Q: The target is the glucose-specific phosphotransferase enzyme IIA component from Bacillota: MSNQENVFETILAPMTGTAVAITEVPDPIFIEKILGDGIAIVPTEGKVVSPVDGTVSKVAETGHIYAVTSDNGVEVVIHVGLETVALNGKCFQIHVKEGDKVKAGDLLADADLEFIKETGRNSITPIVIGSSLEGKELVCEEGEVQAGKTVIMEIKQK

The starting minibinder has 77 residues: MSERGSRLLAEVFREFPDGFLSNPEVRSRPSAREIVDYLKQLFSNEEALEEFLRENPDIPPPQREYLRQMQGIILRR

Where do they meet?

A: The binder covers a hydrophobic patch that includes target Ile29, Ile34, Leu35 and Ile65. Around it, binder helices form salt bridges with target Glu32 and Glu75, and a binder loop hydrogen-bonds to target Glu83. All structures and outcomes here are computed, not measured.

Q: Does the binder bind better with Phe20 to Pro and Leu21 to Phe?

A: Yes, it is predicted to, and this variant becomes the running best. In the binder loop, the backbone hydrogen bond to target Glu83 passes from position 20 to 21. Phe21 keeps leucine's contact with target Ile29, though not Pro28. Neither substitution can take the credit alone.

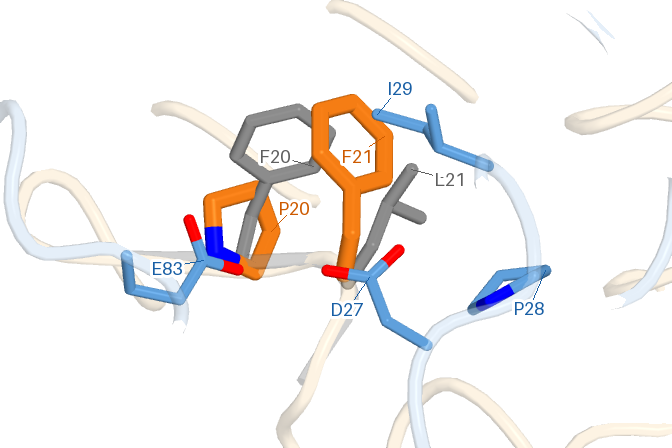
Binder Phe20 to Pro and Leu21 to Phe, with old side chains gray, new ones orange, and target Pro28, Ile29 and Glu83 blue. In every panel, a dashed line is a polar contact in that particular model; the text counts only contacts that most of the models share.

Q: Is Phe21 to Ile likely to harm binding?

A: Yes, it is predicted to be harmful. Isoleucine retains the contacts with target Ile29 and Glu83 and adds Pro28, so these do not explain the drop. An aromatic ring may simply fit better.

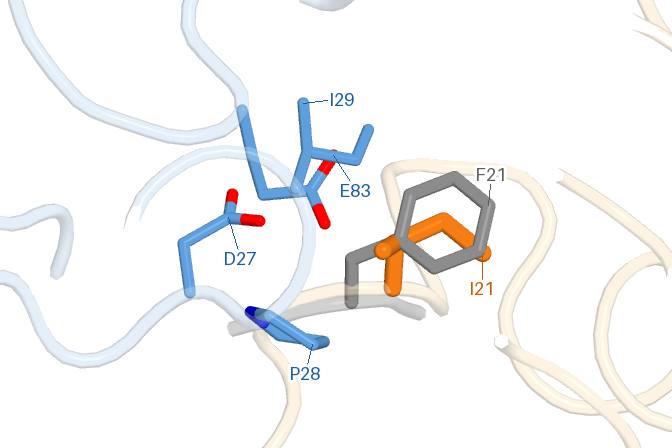
Binder Phe21 to Ile beside target Pro28, Ile29 and Glu83.

Q: What is the verdict on Gln69 to Asp: tighter, looser or the same?

A: Tighter in the predictions, so it is carried forward. On the binder's fifth helix, glutamine lies against target Ala60 and Ile65. Aspartate instead forms a salt bridge with Lys58 on a target strand, a charge pairing that probably explains the gain.

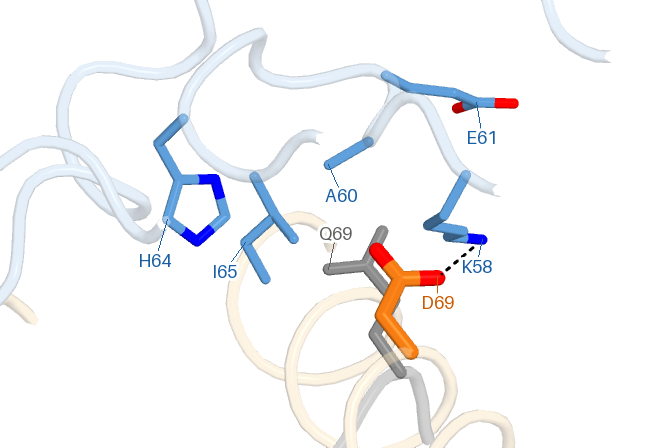
Binder Gln69 to Asp near target Lys58, Ala60 and Ile65.

Q: Do Arg27 to Met and Ile73 to Glu leave binding intact?

A: No, they severely impair predicted binding. Binder Met27 still touches target Pro28 but lacks arginine's hydrogen bond to the Pro26 backbone. Binder Glu73 abandons target Leu35 and Val77 for Ile65 and a salt bridge with Lys58. Placing charge at a hydrophobic spot may be costly, but either substitution could be responsible.

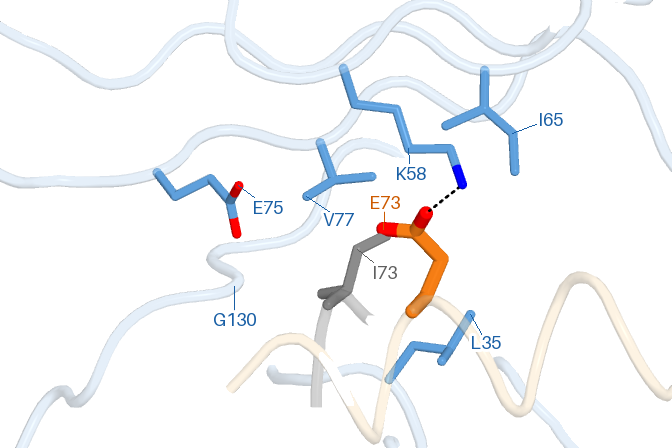
Binder Ile73 to Glu among target Leu35, Lys58, Ile65 and Val77.

Q: How does Phe21 to Asp compare with the running best?

A: Its predicted affinity falls far short. Aspartate makes no lasting contact, losing both the packing against target Ile29 and the backbone bond to Glu83. A carboxylate presumably suits neither a hydrophobic neighbor nor an acidic one.

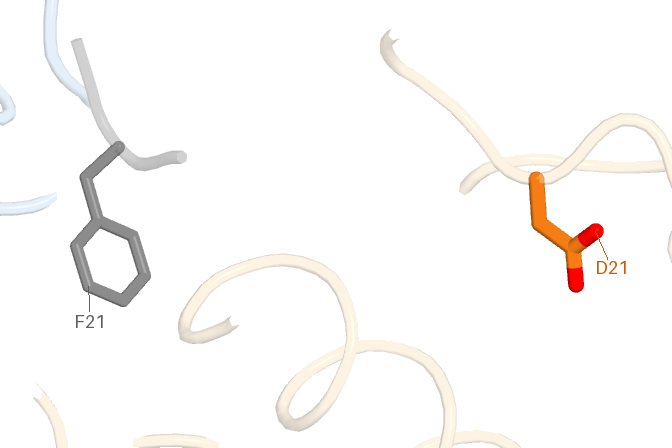
Binder Phe21 to Asp, with the old binder overlaid on the new pose and no target residue near enough to draw.

Q: Is Ile73 to Tyr with Arg77 to Val enhancing, neutral or detrimental?

A: Strongly detrimental to computed affinity. Binder Tyr73 keeps target Val77 and reaches Lys58, Ile65 and Glu75, but leaves Leu35. At the binder's end, arginine's hydrogen bonds to the backbone of target Leu35 and Gly130 vanish, and valine finds no stable partner. Both losses may contribute.

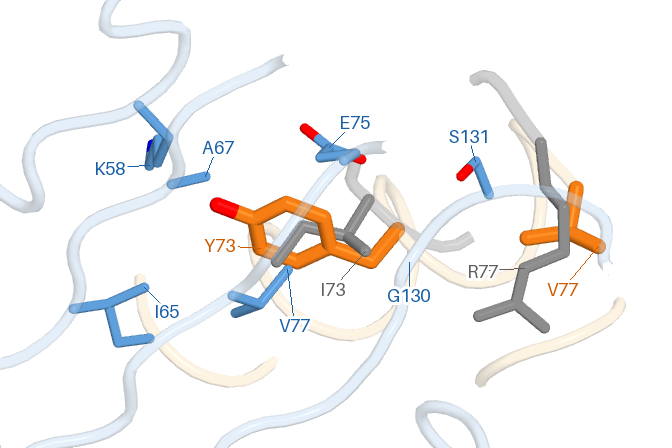
Binder Ile73 to Tyr and Arg77 to Val, with target Lys58, Ile65, Glu75, Val77 and Gly130.

Q: Does Gln63 to Ser improve binding?

A: No, predicted binding is worse. Glutamine, on the binder's fifth helix, only grazes target Val85 and Ala86, and serine loses even that. It is probably too short to reach them.

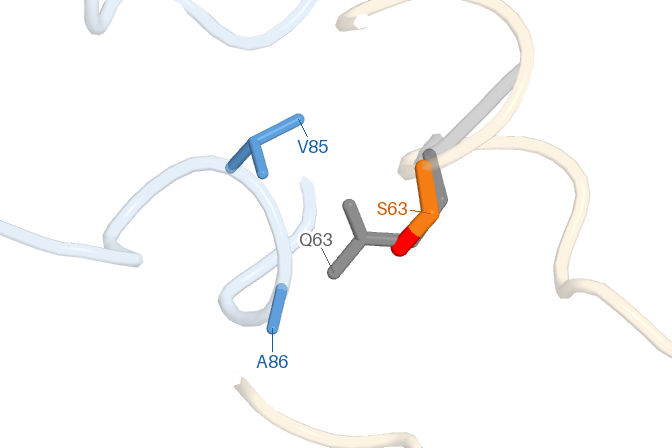
Binder Gln63 to Ser opposite target Val85 and Ala86.

Q: Is Met70 to Tyr likely to hurt?

A: Yes, binding is expected to weaken. Tyrosine keeps methionine's contacts with target Ile29 and Leu35, adding Ile65 and a hydrogen bond to His79. However, binder Tyr66 loses touch with target Ile65, which suggests that the rigid ring crowds a space better suited to flexible methionine.

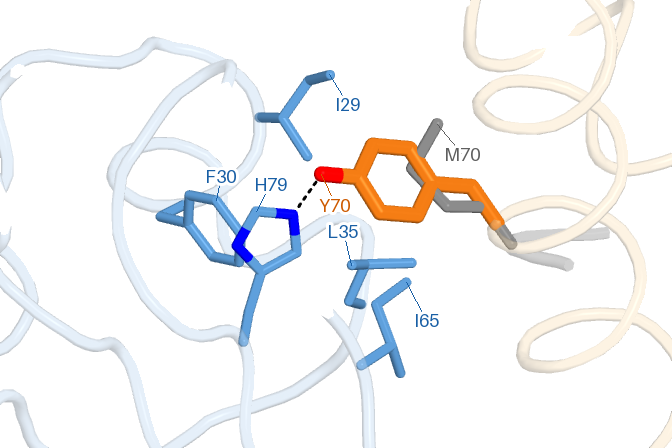
Binder Met70 to Tyr among target Ile29, Leu35, Ile65 and His79.

Q: Tighter, looser or the same with Arg77 to Leu?

A: Looser, as modelled. Leucine rests against target Gly130 and Ser131, but its side chain cannot replace arginine's hydrogen bonds to the Leu35 and Gly130 backbone. These target loops appear to prefer a hydrogen-bond donor.

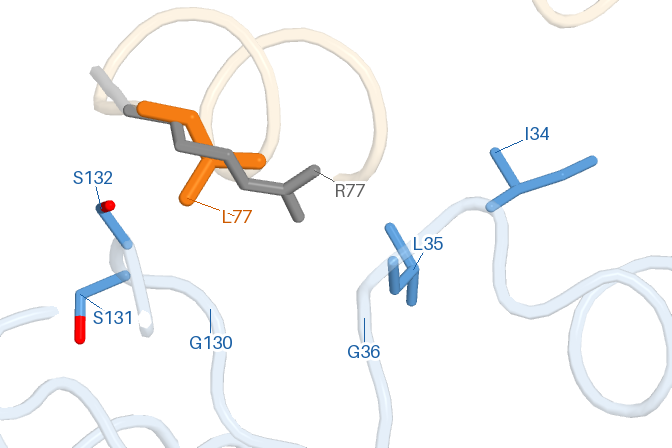
Binder Arg77 to Leu near target Leu35, Gly130 and Ser131.

Q: Does Gln63 to Tyr leave binding intact?

A: Yes, and predicted binding improves, making this the running best. Where glutamine merely brushes target Val85 and Ala86, tyrosine settles against both and hydrogen-bonds to Glu83. A ring tipped with a hydroxyl seems well matched to a nonpolar surface beside an acid.

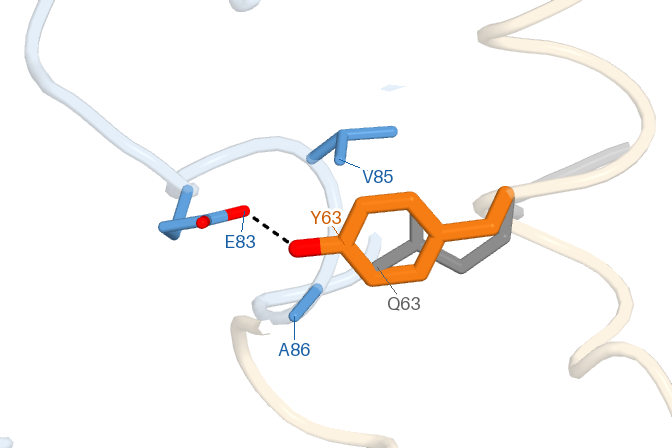
Binder Gln63 to Tyr with target Glu83, Val85 and Ala86.

Q: How does Tyr66 to Glu compare in affinity?

A: It is predicted to match the running best closely, so Tyr66 stays. Glutamate gives up the ring's packing against target Ile29 and Ile65, but keeps Val85 and the hydrogen bond to His79, and adds another to His64. The polar gain may offset the lost packing.

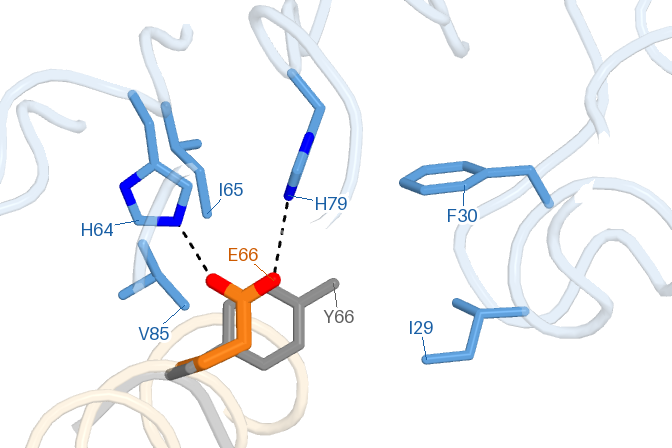
Binder Tyr66 to Glu among target Ile29, His64, Ile65, His79 and Val85.

Q: How would you classify Pro20 to Arg?

A: Highly detrimental to predicted affinity. Proline scarcely meets target Glu83, whereas arginine lies against it and makes a backbone hydrogen bond, so the local contacts do not explain the result. Proline may help by restricting the shape of the binder loop.

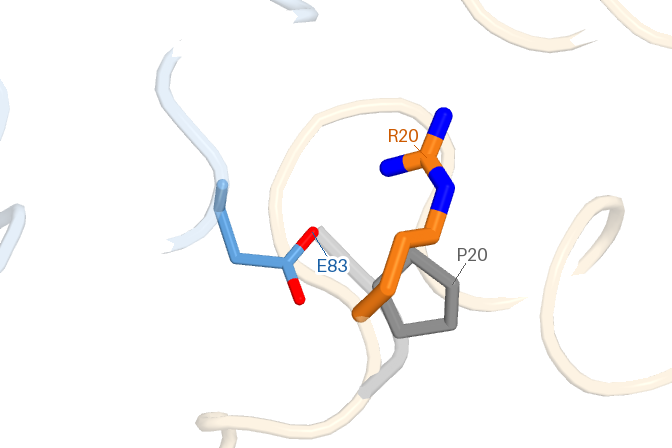
Binder Pro20 to Arg beside target Glu83.

Q: Is binding better with Phe43 to Leu?

A: Yes, the prediction is better, and the substitution is kept. On the binder's third helix, phenylalanine presses against target Ile34, while leucine only skims it. Elsewhere, binder Met70 trades target Ile65 for Ile29, and binder Pro62 gains target Asn88. The smaller side chain may let the helices settle, though the contacts offer no clear cause.

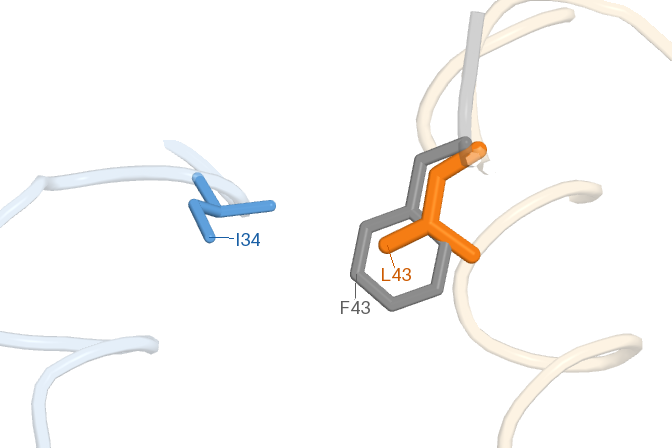
Binder Phe43 to Leu next to target Ile34.

Q: Are Lys40 to Arg and Tyr66 to Ala likely to do harm together?

A: Yes, computed binding is weaker. Binder Lys40 has a salt bridge with target Glu32 and touches Ile34; arginine replaces these with a hydrogen bond to the Glu32 backbone. Binder Ala66 retains only target Val85, losing the other packing and the His79 bond. The two effects cannot be separated.

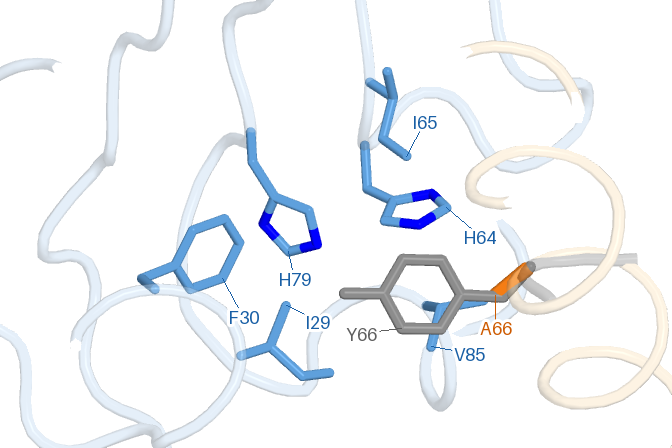
Binder Tyr66 to Ala with target Ile29, His64, His79 and Val85.

Q: What is the verdict on Gly19 to Arg with Arg77 to Leu?

A: Looser predicted binding. Binder Gly19 hardly reaches target Glu83, while Arg19 contacts Glu83 and Arg121 and hydrogen-bonds to the Gly120 backbone. Binder Leu77 again forfeits the bonds to target Leu35 and Gly130. Since that substitution is unfavorable alone, it is the likelier cause, and the effect of Arg19 remains unknown.

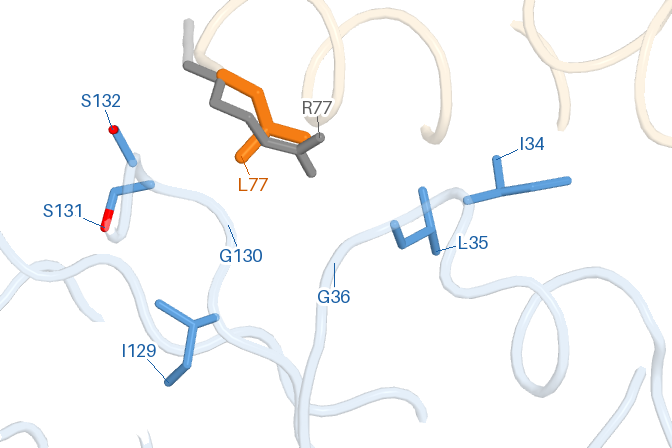
Binder Arg77 to Leu beside target Leu35, Gly130 and Ser131.

Q: Does binding stay intact with Phe21 to Lys?

A: No, modelled binding is greatly impaired. Lysine holds neither target Ile29 nor Glu83, the pose shifts, and binder Asp18 and Ser22 lose their backbone bonds to target Arg121 and Glu83. With both charges faring badly, this position appears to need a hydrophobic side chain.

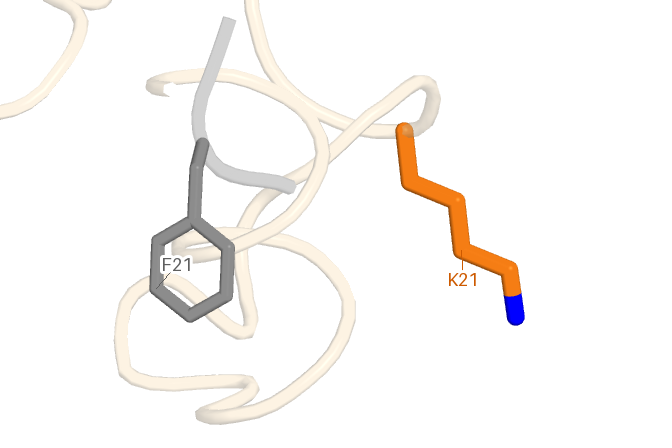
Binder Phe21 to Lys, with the old binder superimposed on the new pose and no target residue close enough to show.

Q: Which design is best overall?

A: The variant combining Phe20 to Pro, Leu21 to Phe, Phe43 to Leu, Gln63 to Tyr and Gln69 to Asp. It is predicted to bind far better than the start, with a confidently modelled interface.

Its sequence is: MSERGSRLLAEVFREFPDGPFSNPEVRSRPSAREIVDYLKQLLSNEEALEEFLRENPDIPPPYREYLRDMQGIILRR

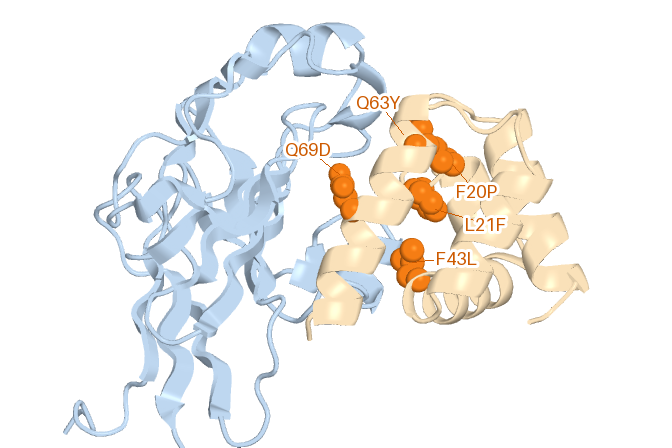
The final complex, with the target pale blue, the binder pale orange and side chains that differ from the start as orange spheres.

Q: What does this target want from a binder?

A: The predictions favor hydrophobic cover for target Ile29, Leu35 and Val77, supplied by binder Phe21, Met70 and Ile73, along with proline at binder position 20 and leucine over phenylalanine at 43. They also favor matched polar partners: binder Asp69 for target Lys58, binder Tyr63 for target Glu83, and binder Arg77 for the target backbone. Binder position 66 accepts tyrosine or glutamate, both of which bond to target His79. Salt bridges to target Glu32 and Glu75 persist, though their worth is not isolated.

On the binder, the predictions argue against charge or isoleucine at 21, arginine at 20, serine at 63, tyrosine at 70 and leucine at 77. Replacing Ile73 also looks risky, although that evidence comes only from paired substitutions. Extra contacts alone do not ensure better predicted binding.